The target is the arginine repressor from Streptococcus.

Target sequence: MNKRERLEVIKDLVVRFPIDTQEEIVERLEAMGVNATQATVSRDIKELGIIKVPSADKGYIYGLPKAGLVKVKSQNVFEVSVMDKMINLRLVPGSSAVVKRRILEQFQEHVFSVIADDDSILLIVTNEGIISQIEQTVRGW

Starting nanobody, numbered sequentially along the chain: QLQLVESGGGLVQAGGSMRLSCAASHNVSRYVMGWHRQAPGKQRELVAKILLSYTIYADSVKGRFTISRDNTKNTVYLQMNSLKVEDTAVYYCAAQYSKNSPVYWGQGTQVTVSS

The two are predicted to dock like this:
């Protein structure tokens, strides 16, 4: 893997995953078989303009500055968890309004309640029968 | 626990093609996914790895094999073209989150390439 490819992987990792240490970046690169040291990753982070930004869960994670952040269009929903009639979504920070609107456009008649903050949505449905369709739909977002 | 199930193996003539599938029980979009193989009397060896859209191949399969993933189906594929007798092995799907995380293995699927 050349330097340009390594920089793209690091950028994609911090955009898509909540990563808060350089060690995690190194470990993921090493799992691919990429030779990377913390010194190399530290220089790559500076070159890419990656900084620690606040997350909704009270930590700081690697990301791009909010003014320059480029969201990957195909993946706003990180996780979907289901319990009874409740669906919990973990989202890219800042995407909850868009995701909430899309849910209501398609499923409003099945929604008992929806609560959103910056990077999560708790959805309560009236009928468990719709849950699998909602889950499959939002995993594509 | 994350479970991986391989399918698509079997008998194929040299020069032929075959596609392996690996279905995961959980979301693996954040994992390094890979294919390994073990020929009779040999050690298990890496064939290919994928993280996000980035791929790495063993030199012996470059240009002939393609690893891919469909995150909507939690499935990883290995397209094997221009098969050779030396590609005969049990092929294993693997998933690993990071270098220090456990490796999850499938039970393997036999690929036999006849001349």
């Amino acid at each position: 893997m050349n330097k340009r490819e390594r920089l793209e992987v690091i950028k994609d990792l911090v955009v898509r995953f909540p990563i808060d240490t350089q060690e995690e970046i190194v470990e993921r690169l090493e799992a691919m078989g990429v030779n990377a040291t913390q010194a190399t990753v530290s220089r790559d982070i500076k070159e890419l303009g990656i900084i620690k930004v606040p997350s909704a869960d009270k930590g700081y994670i690697y990301g791009l500055p909010k003014a320059g952040l480029v969201k990957v269009k195909s993946q706003n929903v990180f996780e979907v968890s289901v319990m009874d009639k409740m669906i919990n979504l973990r989202l890219v920070p800042g995407s909850s309004a868009v995701v909430k609107r899309r849910i209501l456009e398609q499923f409003q008649e099945h929604v008992f309640s929806v609560i959103a903050d910056d990077d999560s949505i708790l959805l309560i449905v009236t009928n468990e029968g719709i849950i699998s369709q909602i889950e499959q739909t939002v995993r594509g977002w | 626990q994350l479970q991986l199930v391989e399918s698509g193996g079997g008998l194929v003539q040299a020069g032929g093609s075959m596609r392996l599938s690996c279905a995961a029980s959980h979301n693996v979009s954040r994992y390094v996914m890979g294919w390994h193989r073990q020929a009779p009397g040999k050690q298990r060896e890496l064939v290919a790895k994928i993280l996000l859209s980035y791929t790495i191949y063993a030199d012996s399969v470059k240009g002939r094999f393609t690893i891919s993933r469909d995150n909507t189906k939690n499935t990883v594929y290995l397209q094997m073209n221009s098969l050779k007798v030396e590609d005969t092995a049990v092929y294993y799907c693997a998933a690993q989150y990071s270098k220090n995380s456990p490796v999850y293995w499938g039970q393997g699927t036999q690929v036999t390439v006849s001349s």

All the complexes here are computer models, and every binding outcome is predicted from them rather than measured.

The first variant makes the replacement Y54K in the binder's CDR2 loop, and it scores below the starting design. Tyr54 rests against Glu8, Val9 and Asp12 on a target helix, hydrogen bonding to Asp12 and to the backbone of Glu8. Lysine might seem a natural partner for this acidic patch, but the model cannot place it reliably. With no new contacts to inspect, we can only suspect that a flexible, charged chain is a poor substitute for a ring.

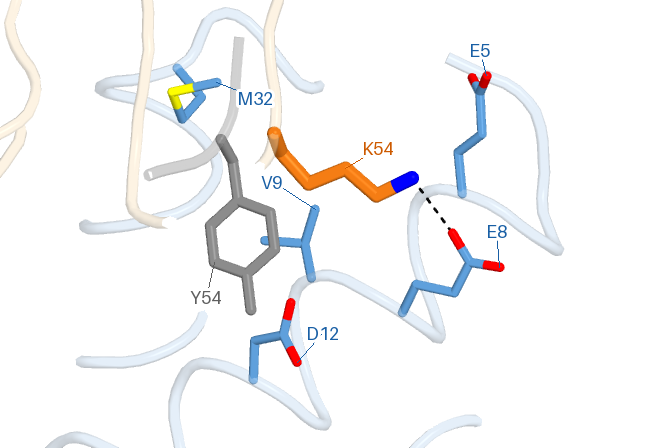
Y54K, with the old side chain in gray, the new one in orange, and target residues including Glu8, Val9 and Asp12 in blue. Throughout, dashed lines are the polar contacts of just the one model drawn; the text goes by what most predictions agree on, which may be fewer bonds.

L52F, also in CDR2, leaves computed binding about where it was. Phenylalanine touches the same target residues as leucine: Asp12, Leu13, Arg16 and Phe17. The larger side chain finds no new partner, and elsewhere the backbone of binder Arg30 loses its hydrogen bond to target Arg28. Leucine stays.

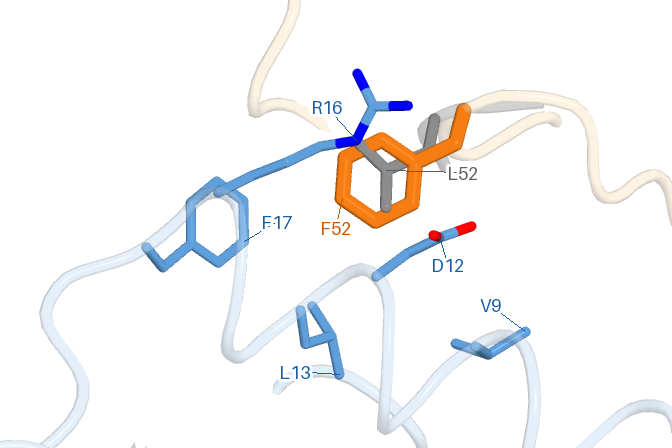
L52F beside target Asp12, Leu13, Arg16 and Phe17.

Y54H is predicted to bind more tightly than the starting design. Histidine keeps tyrosine's packing against target Glu8, Val9 and Asp12 and its hydrogen bond to Asp12, although the bond to the Glu8 backbone goes. The binder also shifts, bringing its Ile56 against target Met1. A smaller polar ring may let the loop settle more comfortably while still holding Asp12. This variant becomes the best design so far.

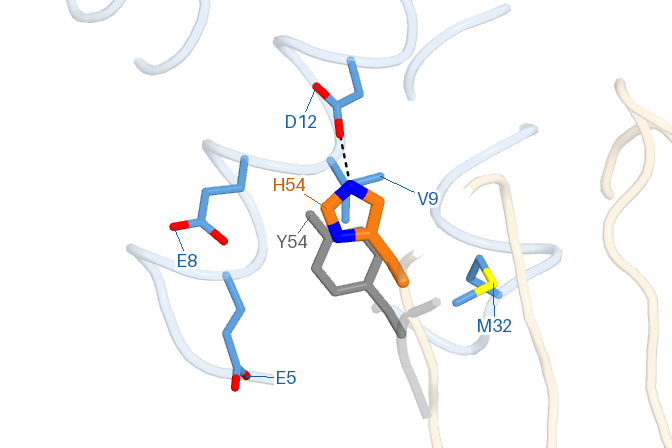
Y54H with target Glu5, Glu8, Val9, Asp12 and Met32.

Adding S29W in CDR1 makes no real difference to predicted binding. Serine only grazes target Phe17, whereas tryptophan lies against it, with a shift in the binder's position. Aromatic rings often pair well, but the extra contact brings no evident benefit here, and the replacement is not kept.

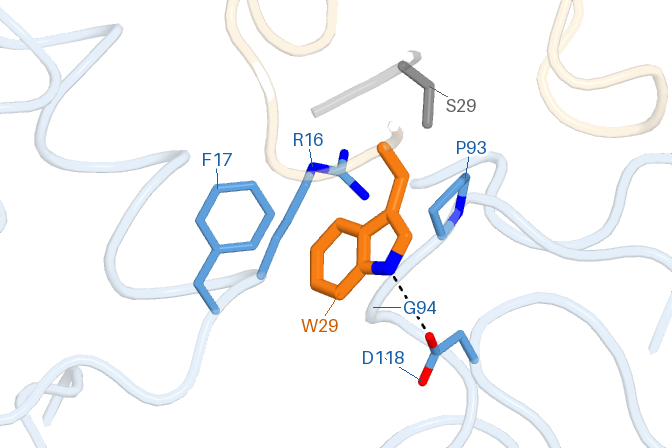
S29W near target Arg16, Phe17 and Pro93.

With H54M, computed binding goes down sharply. Methionine gives up histidine's contacts with target Glu8 and Asp12 and sits among the hydrophobic Met1, Val9, Met32 and Val34. The binder moves, and its Ile56 comes away from target Met1. Those greasy neighbors suit methionine chemically, but they apparently cannot make up for the lost hydrogen bond to Asp12 and the altered fit.

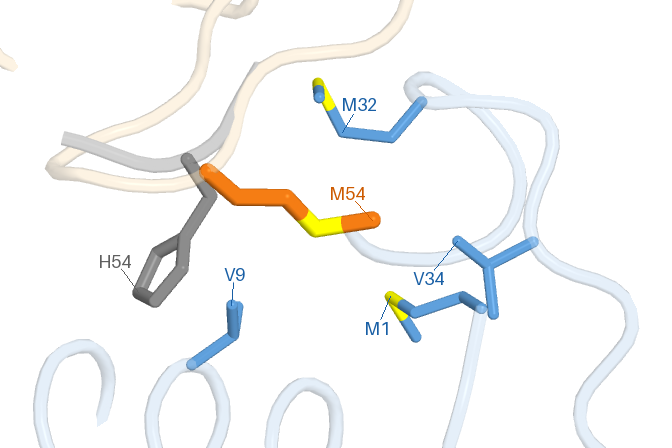
H54M among target Met1, Val9, Met32 and Val34, with the old binder laid onto the new pose.

H54L scores far below the best design so far. Leucine likewise leaves target Glu8 and Asp12, settling against Met1, Val9 and Met32 in a shifted pose. Binder Ser53 picks up a hydrogen bond to target Asp12, yet that does not rescue the variant. Taken together, the results suggest that position 54 prefers a ring that can make this bond itself, as histidine and tyrosine do. His54 is retained.

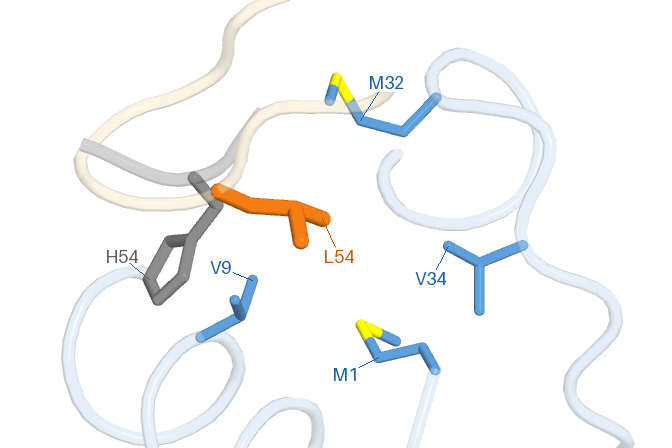
H54L near target Met1, Val9 and Met32, with the old binder overlaid on the new pose.

In CDR3, the predicted effect of Y97Q is neutral. Tyr97 leans on target Arg28 and hydrogen bonds to it, while glutamine makes only a glancing contact. Losing those interactions might be expected to cost something, and the contacts do not explain why it doesn't. The design keeps its tyrosine.

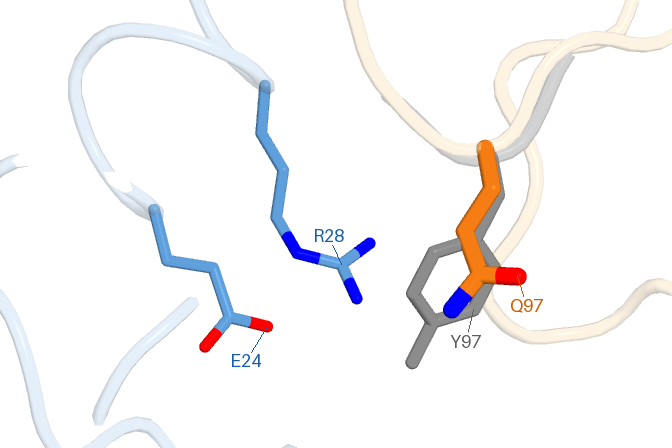
Y97Q alongside target Glu24 and Arg28.

V32L, in CDR1, is predicted to diminish binding. The binder's valine fits against target Ala31 and Met32, but the longer leucine touches only Ala31, and the pose changes. Binder Arg30 trades its hydrogen bond with target Arg28 for one to the backbone of Arg16. In CDR3, Ser98 loses its contact with target Glu27, and Lys99 its backbone hydrogen bond to the same residue. The likely reading is that one extra carbon in a snug spot displaces the neighboring loops, so valine remains.

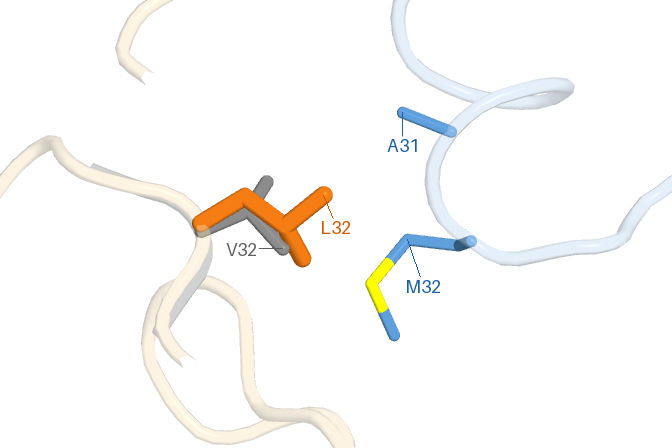
V32L by target Ala31 and Met32, with the old binder superimposed on the new pose.

L52I scores above the best design so far. In the His54 design, binder Leu52 contacts target Asp12, Arg16 and Phe17 but no longer Leu13. Isoleucine keeps those partners and, as the binder shifts, reaches Leu13 again. The two side chains are the same size and differ in where they branch, so the gain probably comes from shape. Touching Leu13 may not be the whole story, since phenylalanine also did so in the earlier background. Ile52 is carried forward with His54.

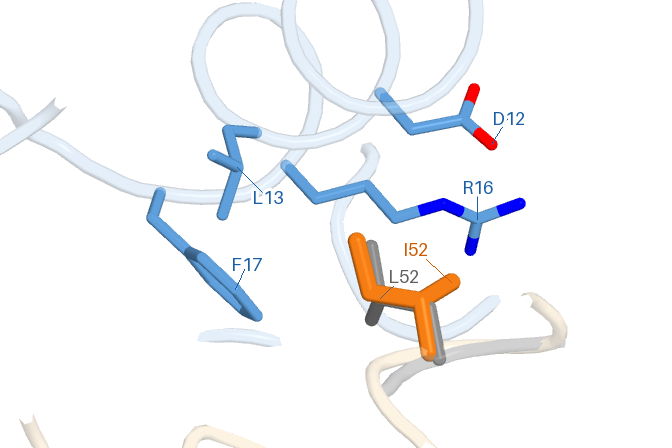
L52I with target Asp12, Leu13, Arg16 and Phe17.

The predicted effect of Y97L is negative. In the current pose, Tyr97 lies against target Arg28 and hydrogen bonds to it through its own backbone, whereas leucine contacts target Ser95 instead. Binder Gln1 gains a backbone hydrogen bond to target Asp119, but binder Arg30 ends up close to the similarly positive target Arg28. Because glutamine was tolerated earlier with little Arg28 contact, this rearrangement and its repulsion may matter more than the missing ring. Tyr97 stays.

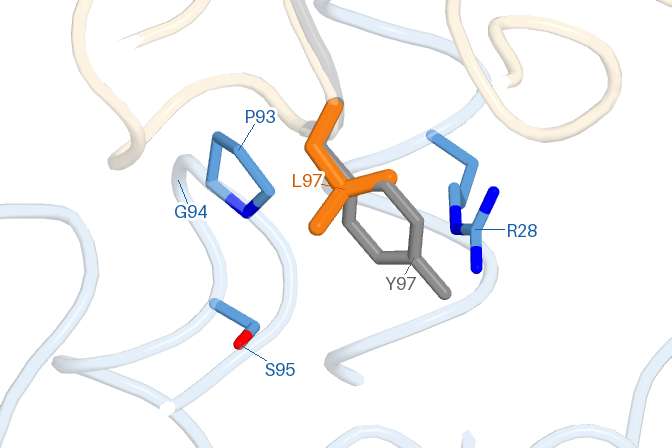
Y97L near target Arg28, Gly94 and Ser95, with the old binder laid onto the new pose.

Back in CDR2, L51V is predicted to bind much more weakly. Both leucine and valine touch target Met32, and the visible loss is elsewhere, in the backbone hydrogen bond from binder Tyr97 to target Arg28. The shorter valine may fill this hydrophobic space less well, though the contacts alone do not account for so large a drop. Leu51 is kept.

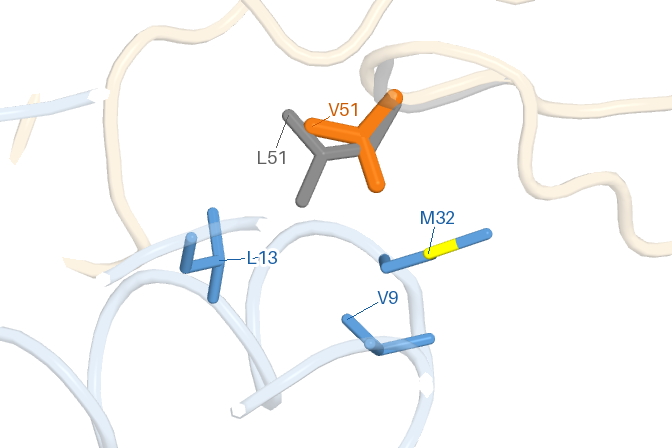
L51V with target Val9, Leu13 and Met32, the old binder overlaid on the new pose.

R30E reverses a charge in CDR1 and scores level with the best design so far. Glutamate preserves arginine's packing against target Phe17 and its backbone hydrogen bond to Arg28, then adds a salt bridge to Arg28 and a hydrogen bond to target Ser74. Meanwhile, binder Tyr97 loses its backbone bond to Arg28. That loss, or the cost of pulling charged groups out of water, may cancel the gains. The replacement is not adopted.

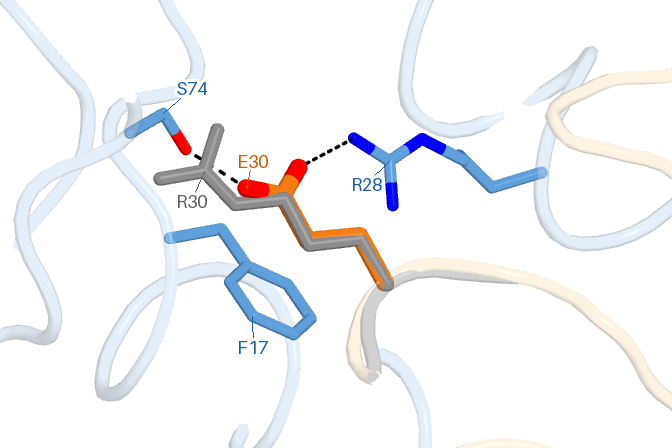
R30E with target Phe17, Arg28 and Ser74, the old binder superimposed on the new pose.

Computed binding holds steady with S98T in CDR3. Threonine sits against target Glu27 as serine does, although the pose shifts and binder Tyr97 loses its backbone hydrogen bond to target Arg28. The extra methyl group seems to be accommodated without adding anything, and serine remains.

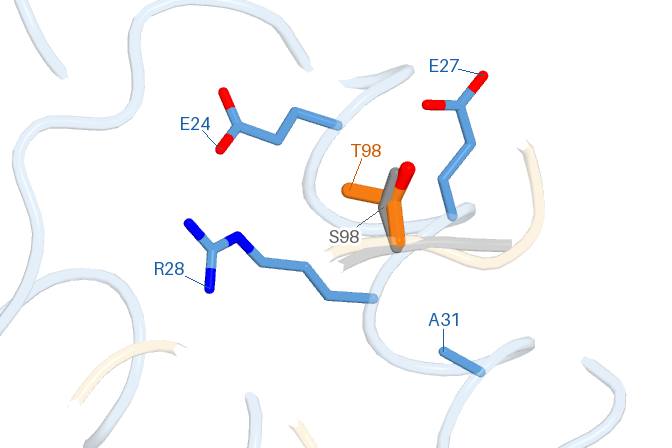
S98T near target Glu27, Arg28 and Ala31, with the old binder laid onto the new pose.

At the same position, S98D sends computed binding down. Aspartate keeps serine's contact with target Glu27 and adds one with Arg28, but it also puts a negative charge beside that of Glu27. Since neutral threonine is tolerated, repulsion is the likeliest cause, and the variant is set aside.

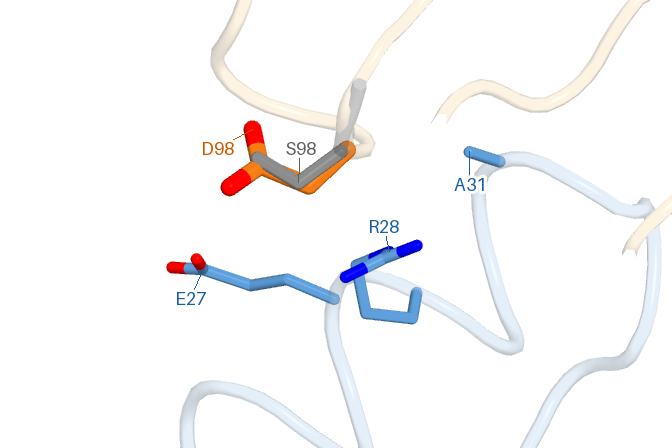
S98D beside target Glu27, Arg28 and Ala31.

N27Q, in CDR1, has essentially no predicted effect. Neither asparagine nor glutamine makes lasting contact with the target, so lengthening the side chain probably has little to act on. The binder keeps Asn27.

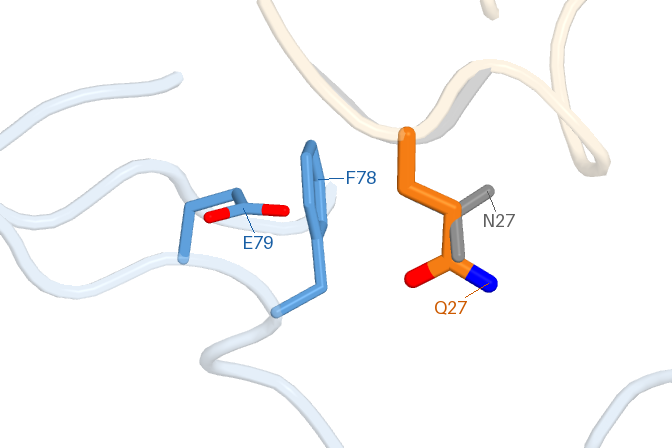
N27Q with target Phe78 and Glu79, the old binder overlaid on the new pose.

R30P is predicted to boost binding. Like arginine, proline rests on target Phe17 and forms a backbone hydrogen bond to target Arg28, so the contacts do not explain the gain. Proline's ring restricts the backbone and may hold CDR1 in a shape suited to binding. It also removes a positive charge near Arg28, but glutamate did that without a net benefit, which makes shape or rigidity the more plausible reason. Pro30 joins Ile52 and His54 in the best design so far.

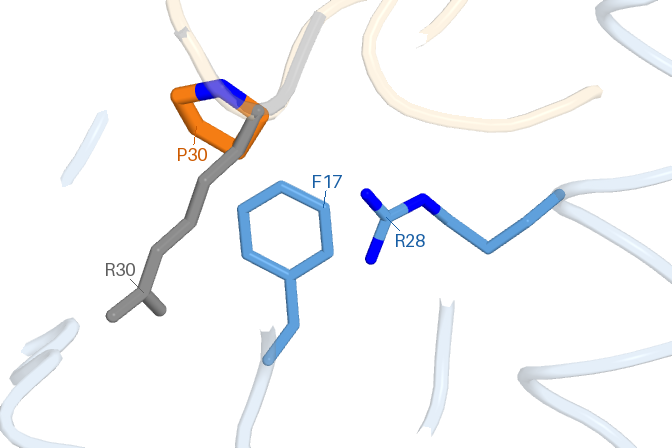
R30P by target Phe17 and Arg28, with the old binder superimposed on the new pose.

T55W, in CDR2, scores about the same as that design. Threonine only brushes target Met32, and tryptophan does no more despite its bulk. Elsewhere, binder Leu51 loses contact with target Leu13, and binder Tyr97 loses a hydrogen bond to target Arg28, at no clear cost. Threonine stays.

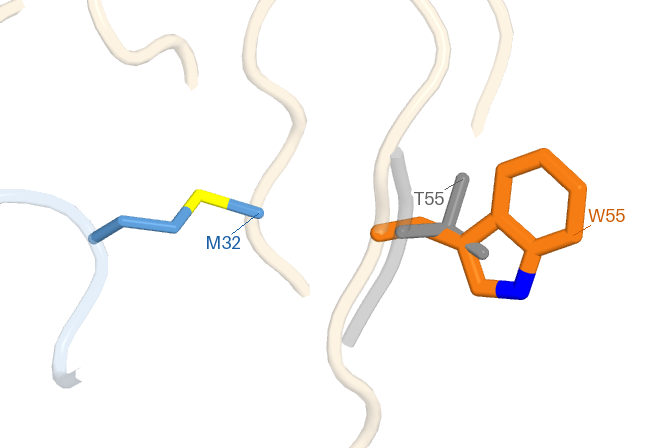
T55W next to target Met32.

The best design overall carries R30P, L52I and Y54H. It is predicted to bind far more tightly than the starting nanobody, and its interface is modeled with confidence.

Final sequence: QLQLVESGGGLVQAGGSMRLSCAASHNVSPYVMGWHRQAPGKQRELVAKILISHTIYADSVKGRFTISRDNTKNTVYLQMNSLKVEDTAVYYCAAQYSKNSPVYWGQGTQVTVSS

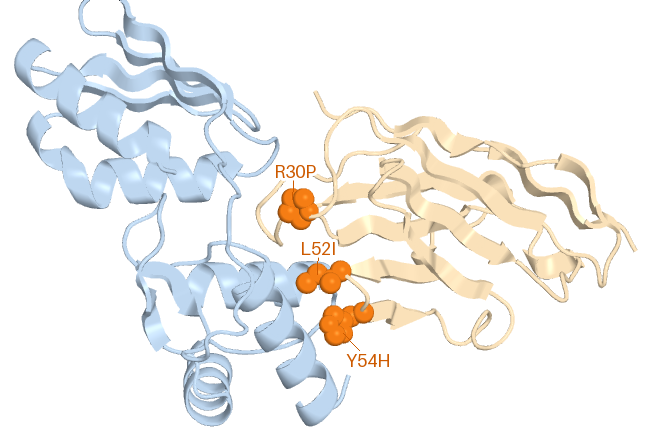
The whole final complex, with the target in pale blue, the binder in pale orange, and the side chains changed by R30P, L52I and Y54H as orange spheres.

Against this target, the predictions favor closely fitted hydrophobic side chains over the surface formed by Leu13, Phe17, Ala31 and Met32. On the binder, that means valine at 32, leucine at 51 and isoleucine at 52, with Lys49 and Ile56 also lying against target Met32. Binder position 54 does best with a compact polar ring that hydrogen bonds to target Asp12. Position 30 does best with proline, which touches target Phe17 while keeping the backbone bond to Arg28.

In CDR3, binder residues 97 to 100 hold the target helix around Glu27 and Arg28, and the predictions favor tyrosine or glutamine at 97 and a small, neutral side chain at 98. In the final model, binder Tyr31, Ser101, Pro102 and Tyr104 also meet the target loops around Pro93 and Asp118, though no variant tests their preferences.

The replacements to avoid are lysine or a purely hydrophobic chain at binder position 54, extra length at 32, a shorter side chain at 51, leucine at 97 and a negative charge at 98. Large aromatics at 29, 52 or 55 bring no predicted gain, so the modeled interface appears to reward the shape of a side chain more than its bulk.